The starting design is a 90-residue helical minibinder that rests helices 1 and 4 against its target, an excisionase family DNA binding domain-containing protein from Fusobacterium. Every structure and every effect on binding described here is computed, not measured.

Target sequence: MLEKYPDILKVPEISQILRIGIQKVYKLLKSGEIKNKKIGNLYFISKEDLIKYIRGNKTKNSSSLSIKEKRDESKI

Starting design: SSSDDDEEILKAMIADLADTLKKKIGSRRRIRRMMRQAAEAFENADEKALERIAKSMPAAPLFRDIVKFARKKGLFKKAAKKIRKAIKSL

Predicted starting complex, target first:
Amino acid sequence: MLEKYPDILKVPEISQILRIGIQKVYKLLKSGEIKNKKIGNLYFISKEDLIKYIRGNKTKNSSSLSIKEKRDESKI
Amino acid sequence: SSSDDDEEILKAMIADLADTLKKKIGSRRRIRRMMRQAAEAFENADEKALERIAKSMPAAPLFRDIVKFARKKGLFKKAAKKIRKAIKSL
């Protein structure tokens, strides 16, 4: 992962890291797909929670053998 | 429904804009003036003014994203209202 990023991330940083539009980032945060803390109207995301999202999303996309493997929960 | 979700996203985007401006501009008076101009441009659907403001703003990418989102969702007047509300918290 990019170790140059701080431990707590803001929306523009997540948009850059994931290479997705900022509107999609807000949707992922509002839905809770990326675990976050909202203080007032500002979203704060830990690097750990972003990594969990990346690894869980990667597991779902790479289900070539696709047996019910417990990958979405795999300690990531 | 989805309209309520879009307004919440818009509110969050505007909060991030205000937060970014506070970090880049030392004068609260200047921030309020910029945001008032943006709110007026949104309210009047003045696309030329919105582009002029985007070019002069140190948070131009985020501001342009707010304009694109509000245009796509038909929320220009809501954006103006939310910006004016955010000014009161400066």

Binder helix 1 supplies most of the modelled interface, running past the target's helical Tyr26, strand residues Lys38 and Leu42, and loop residues Lys10 and Asn41. Binder helix 4 lies against target Ile22 and Gln23. Each step mutates the best design so far, called the parent.

Step 1 makes D16Q and L62M. Binder Asp16, on helix 1, forms a salt bridge with target Lys10 and a hydrogen bond to target Tyr26, while Leu62 on helix 4 grazes target Ile22. The pair is predicted to weaken binding and is dropped. The variant has no reliable pose, but giving up a salt bridge with nothing to replace it may be the cost.

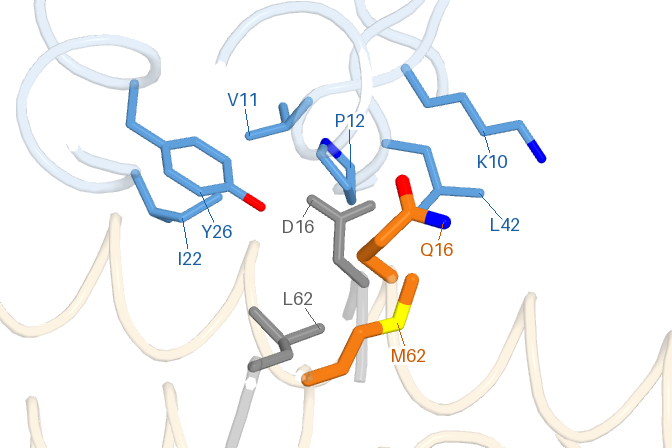
D16Q and L62M near target Lys10, Ile22 and Tyr26, with old side chains gray, new ones orange and target residues blue. Throughout, dashed lines are the polar contacts of just the one model drawn; some don't hold up in repeat predictions, and the text doesn't count them.

Step 2 changes helix 4 with D65I and F69Y, where binder Asp65 rests on target Ile22 and binder Phe69 on target Gln23. Predicted binding weakens, so the parent stays. The binder cannot be placed with confidence, leaving it unclear whether the branched isoleucine or the added hydroxyl is responsible.

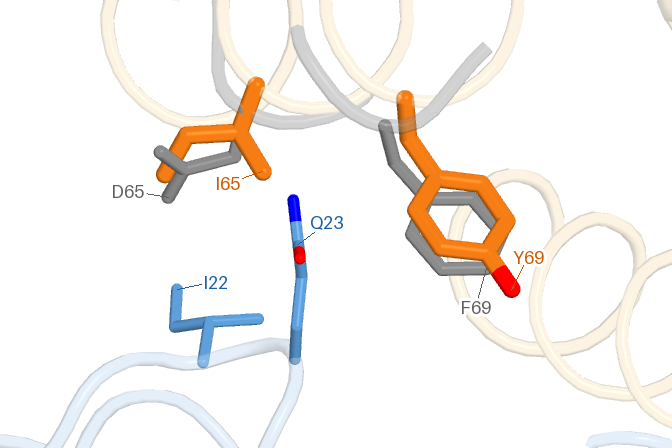
D65I and F69Y beside target Ile22 and Gln23.

Step 3 tries E8K and I9M on helix 1. Binder Glu8 pairs with target Lys38, and binder Ile9 lies against target Tyr26 and Lys27. These mutations are predicted to weaken binding. No dependable pose emerges, though repulsion is a reasonable guess, since a lysine replaces an acid that faced a target lysine.

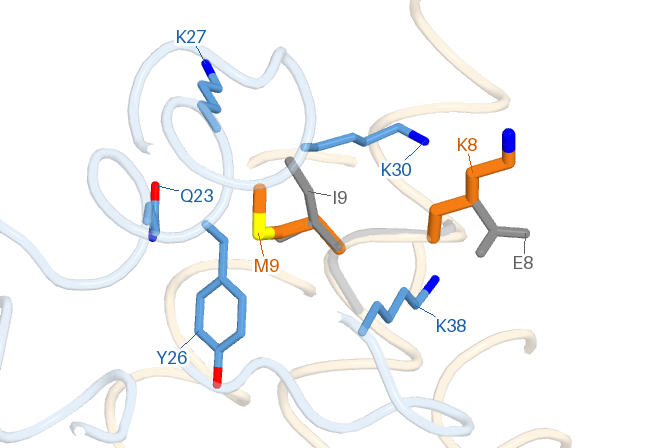
E8K and I9M laid onto the parent's pose, near target Tyr26, Lys27 and Lys38.

Step 4 combines D19E and D65N. Binder Asp19 bridges to target Lys10 and touches target Leu42, while binder Asp65 sits on target Ile22. The computed result is weaker binding, with the new contacts uncertain. Glutamate keeps the charge but carries it one carbon farther out, which might suit the lysine less well; the asparagine could also contribute.

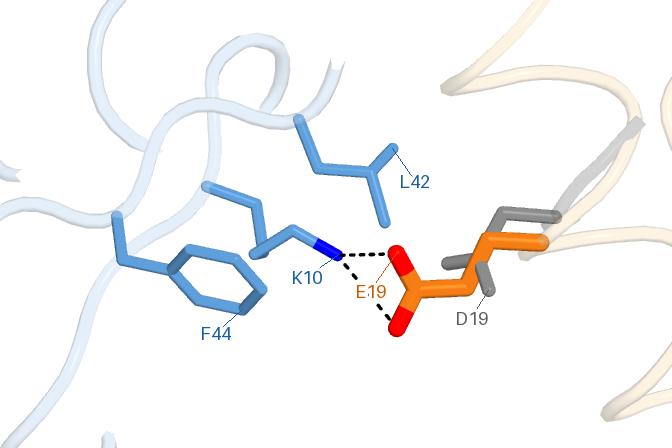
D19E with target Lys10, Leu42 and Phe44.

Step 5 introduces D5R and M13F. On helix 1, Asp5 only brushes target Lys30, and Met13 leans on target Tyr26. Binding is expected to weaken. Without a trustworthy pose, two explanations remain open: arginine brings positive charge toward a lysine, and a rigid phenyl ring may adapt to the tyrosine less easily than methionine does.

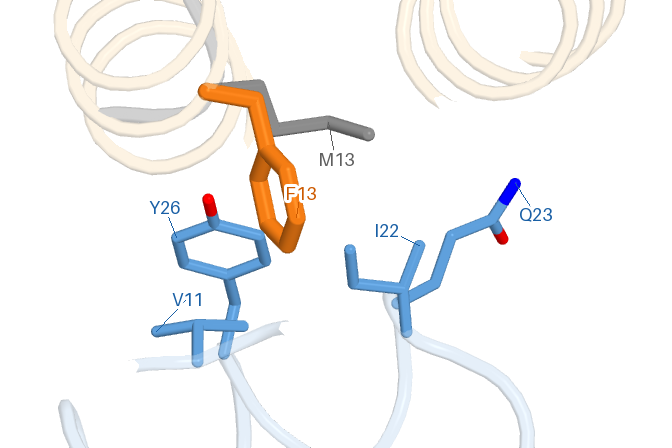
M13F overlaid on the parent's pose, with target Val11, Ile22, Gln23 and Tyr26.

Step 6 makes I9F and A15L, enlarging binder Ile9, which contacts target Tyr26 and Lys27, and binder Ala15, which contacts target Asn41. This is predicted to weaken binding, and the starting design remains the parent. The variant's placement is uncertain, but the extra bulk may hold helix 1 away from the target.

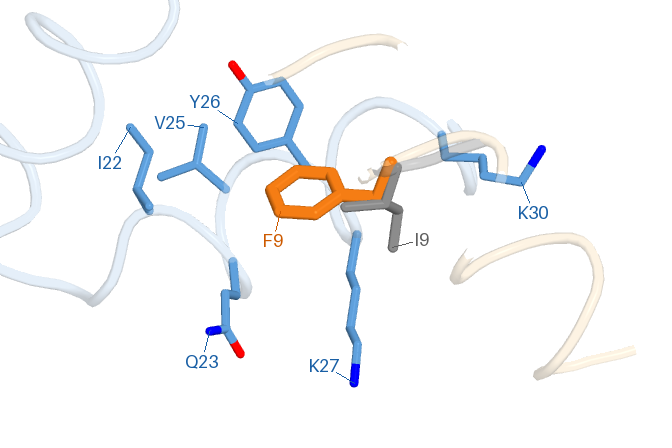
I9F laid onto the parent's pose, near target Tyr26, Lys27 and Lys30.

Step 7 pairs A12D with D16Q. Binder Ala12 touches target Tyr26, and one turn along, binder Asp16 bonds to target Lys10 and Tyr26. Together the mutations are predicted to strengthen binding greatly, and both are carried forward.

The new Asp12 nestles against target Tyr26 and Asn41, makes a salt bridge with target Lys38 and hydrogen-bonds to Asn41. Binder Gln16 now rests on target Pro12 and Leu42. Nearby, binder Ile9 trades target Lys27 for Lys30, and binder Met13 gains target Ile22. Because D16Q also appears in the unfavorable step 1, Asp12 is the likelier source of the gain, its short acidic side chain tying together a target helix, strand and loop. Neither mutation is tested alone, however, and they may depend on each other.

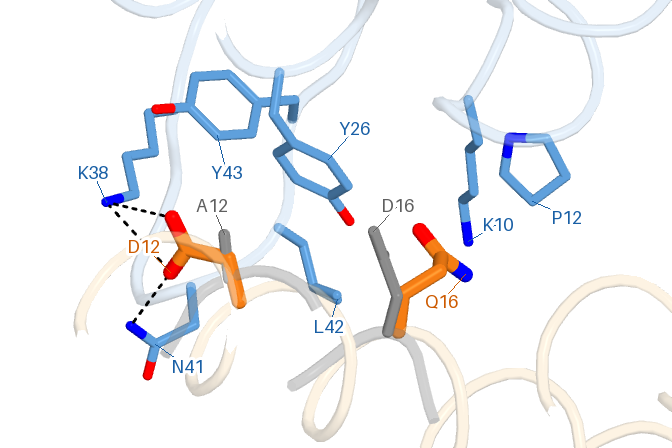
A12D and D16Q among target Pro12, Tyr26, Lys38, Asn41 and Leu42.

Step 8 applies M13W and Q16I to the new parent, in which binder Met13 contacts target Ile22 and Tyr26, and binder Gln16 contacts target Pro12 and Leu42. Predicted binding weakens sharply, and no convincing pose is found. Tryptophan may be too large for the space, or the branched, nonpolar isoleucine may be a poor substitute for glutamine.

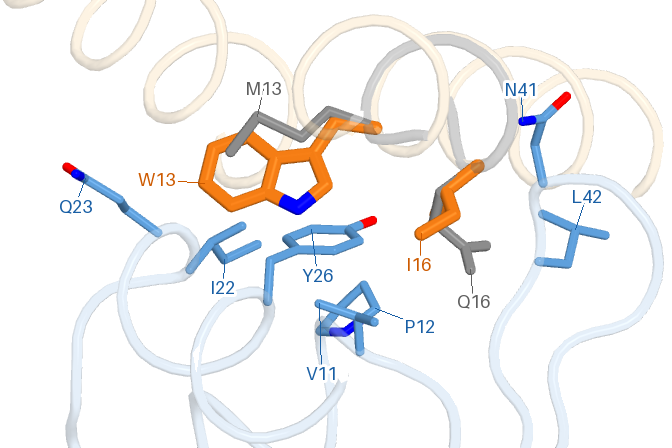
M13W and Q16I on the parent's pose, with target Pro12, Ile22, Tyr26 and Leu42.

Step 9 makes E8D and D65P. Binder Glu8 reaches target Lys38 in a salt bridge, and binder Asp65 lies on target Ile22. The pair is predicted to weaken binding greatly. The contacts are unresolved, but a shorter acid may fall short of the lysine, and proline, which lacks a backbone amide hydrogen, may distort helix 4.

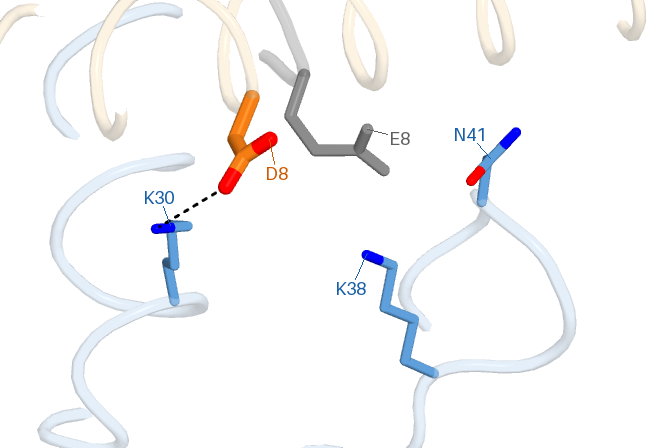
E8D near target Lys30, Lys38 and Asn41.

Step 10 tries D12Q and Q16H. Binder Asp12 engages target Tyr26, Lys38 and Asn41, while binder Gln16 meets target Pro12 and Leu42. Much weaker binding is predicted. The binder adopts a different pose, with its Gln12 touching target Ile8 and hydrogen-bonding to that residue's backbone, and its His16 against target Leu42. Removing the charge at binder position 12 plausibly releases an anchor for the parent's arrangement.

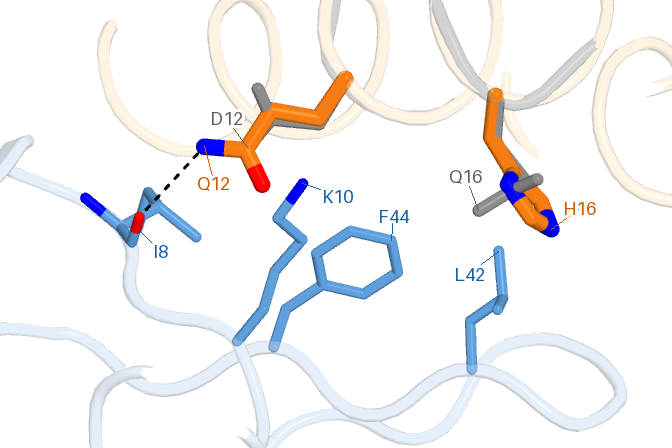
D12Q and Q16H with the old binder laid onto the new pose, near target Ile8, Lys10 and Leu42.

Step 11 introduces D5E and A15E. In this parent, binder Asp5 forms a salt bridge with target Lys30, and binder Ala15 sits against target Asn41. The mutations are expected to weaken binding severely, and they yield no reliable pose. Glutamate may crowd the target loop where alanine fits, so extra negative charge is not automatically useful on this lysine-rich surface.

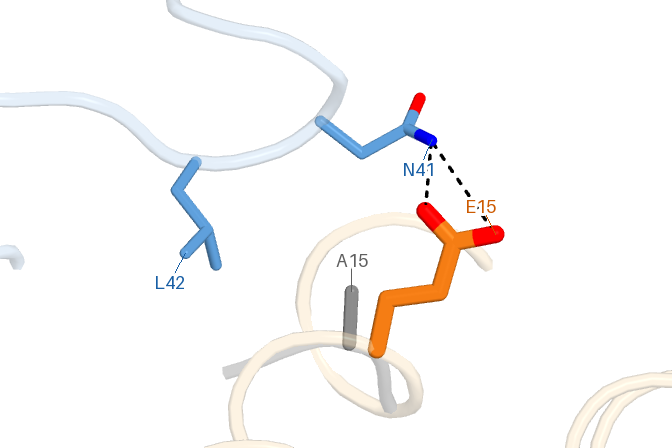
A15E beside target Asn41 and Leu42.

Step 12 makes the charge-preserving mutations K11R and D12E. Binder Lys11 lies along target Asn41, and binder Asp12 contacts that same residue as well as target Tyr26 and Lys38. Modelled binding is far weaker, with no settled placement. Binder position 12 may need the exact reach of aspartate as well as its charge, although the bulkier arginine cannot be excluded as a cause.

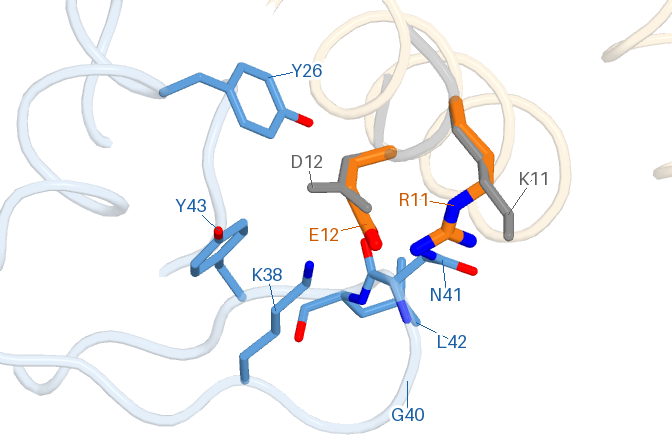
K11R and D12E overlaid on the parent's pose, with target Tyr26, Lys38 and Asn41.

Step 13 puts D65W and K72N into helix 4, where Asp65 contacts target Ile22 and Lys72 just skims target Gln23. This is predicted to weaken binding markedly. The pose is uncertain; one possibility is that the large indole ring cannot fit between the helix and the target isoleucine.

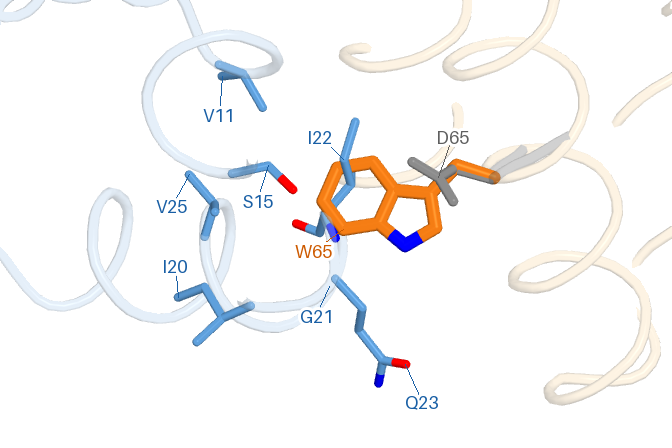
D65W laid onto the parent's pose, near target Gly21, Ile22 and Gln23.

Step 14 makes P61N and D65S, also on helix 4. Binder Pro61 has no lasting contact with the target, and binder Asp65 rests on target Ile22. The pair is predicted to strengthen binding and joins the parent. Binder Asn61 likewise makes no consistent contact, and Ser65 keeps the one with target Ile22, so the contacts do not explain the gain. A small, uncharged serine may sit more comfortably beside a hydrophobic side chain, or replacing proline may let the helix adjust.

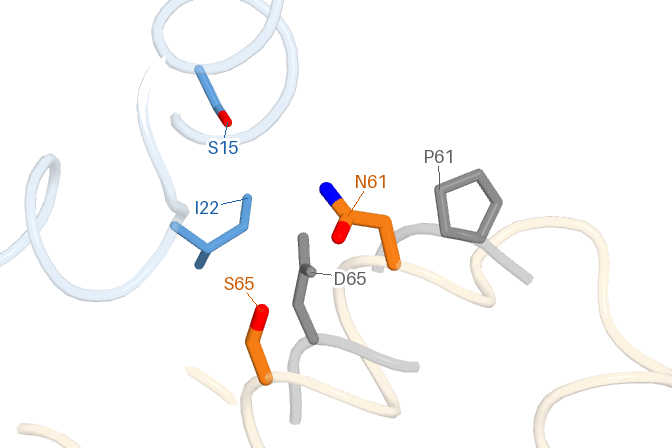
P61N and D65S with target Ser15 and Ile22.

Step 15 combines T20E and L62M. Thr20 on binder helix 1 grazes target Pro12, and binder Leu62 now sits against target Ile22. Computed binding strengthens, and both mutations are kept. Glu20 and Met62 make the same contacts as their predecessors, leaving the cause unclear. Flexible methionine may fit the isoleucine better, or glutamate may complement the target's positive charge. L62M is also part of the unfavorable step 1, so any benefit from it may depend on context.

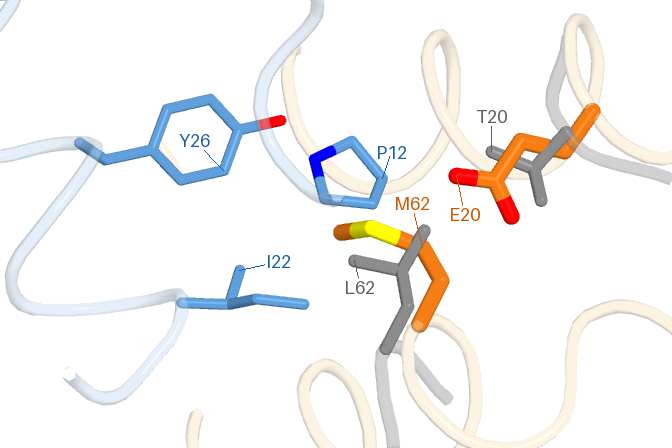
T20E and L62M near target Pro12, Ile22 and Tyr26.

Step 16 tries K55R on binder helix 3 and K78E on helix 5. Neither lysine is in regular contact with the target. Predicted binding is essentially unchanged, and the parent is retained. The replacements also stay off the interface, which probably explains why even a charge reversal matters so little.

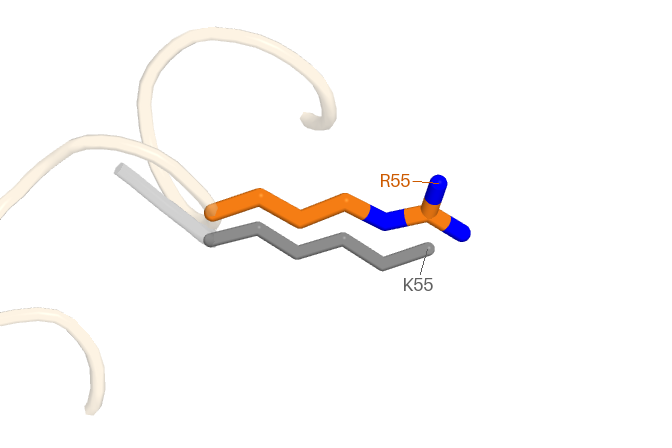
K55R, with no target residue close enough to draw.

Step 17 makes D5E and A15V. Binder Asp5 lies against target Lys30 and forms a salt bridge with it, while binder Ala15 touches target Asn41. These are predicted to weaken binding greatly, and the variant cannot be reliably placed. Valine may crowd the loop, as suspected for other larger residues at binder position 15. D5E is shared with step 11, however, so lengthening that acid could equally explain both results.

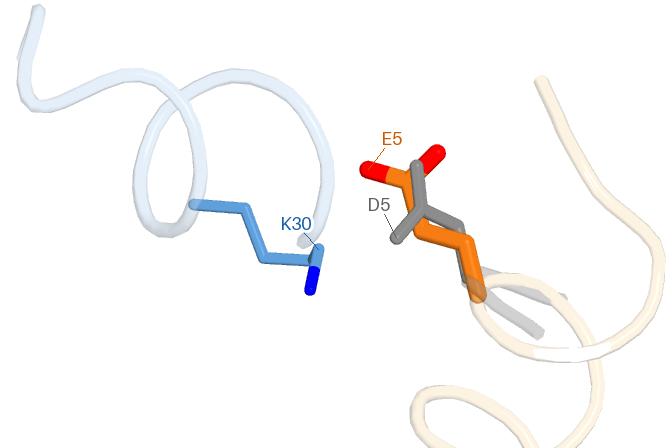
D5E on the parent's pose, beside target Lys30.

Step 18 pairs D12S with F69Y. Binder Asp12 links target Tyr26, Lys38 and Asn41, and binder Phe69 leans on target Gln23. The prediction is much weaker binding, with no dependable pose. Serine cannot form the salt bridge, which is a likely cost, though F69Y also appears in the unfavorable step 2 and may share the blame.

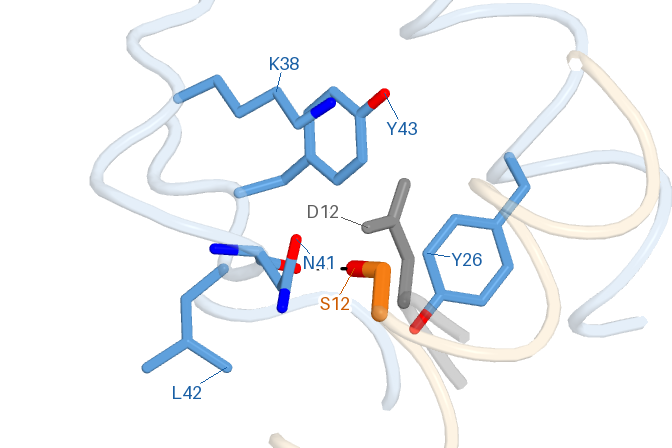
D12S among target Tyr26, Lys38 and Asn41.

The best design overall is the parent produced in step 15. It carries A12D, D16Q, T20E, P61N, L62M and D65S, has a confidently modelled interface, and is predicted to bind far more strongly than the starting design.

Final design: SSSDDDEEILKDMIAQLADELKKKIGSRRRIRRMMRQAAEAFENADEKALERIAKSMPAANMFRSIVKFARKKGLFKKAAKKIRKAIKSL

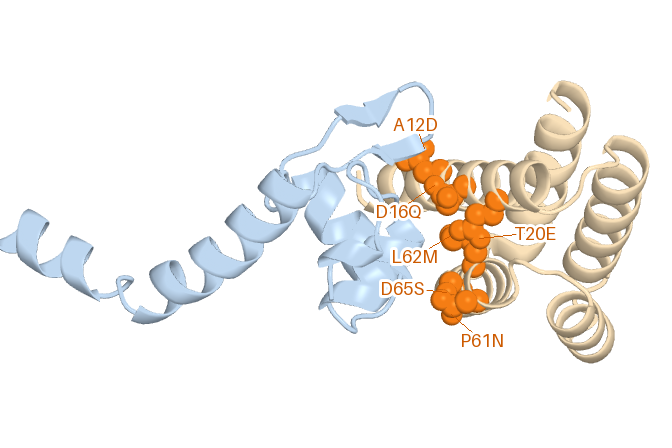
The whole final complex, with the target pale blue, the binder pale orange and side chains that differ from the start as orange spheres.

For this target, the predictions favor a binder helix that presents well-placed acids to the lysines. Binder Asp5 pairs with target Lys30, Glu8 with target Lys30 and Lys38, and Asp19 with target Lys10. Binder Asp12 appears central, meeting target Tyr26, Lys38 and Asn41 at once. Between the acids, the favored design keeps moderately sized hydrophobic residues, Ile9 and Met13, on target Tyr26. Its Lys11 and small Ala15 flank target Asn41, and its neutral Gln16 rests on target Pro12. On binder helix 4, the favored combination puts flexible Met62 and small Ser65 against target Ile22, with Phe69 on target Gln23.

The predictions disfavor variants that replace the aspartate at binder position 12, put positive charge at 5 or 8, or change the length of the salt-bridging acids. They also disfavor those with aromatic residues at 9 or 13, larger residues at 15, tyrosine at 69, or a bulky hydrophobic residue or proline at 65. Since the mutations all come in pairs, each preference at a single position remains an inference.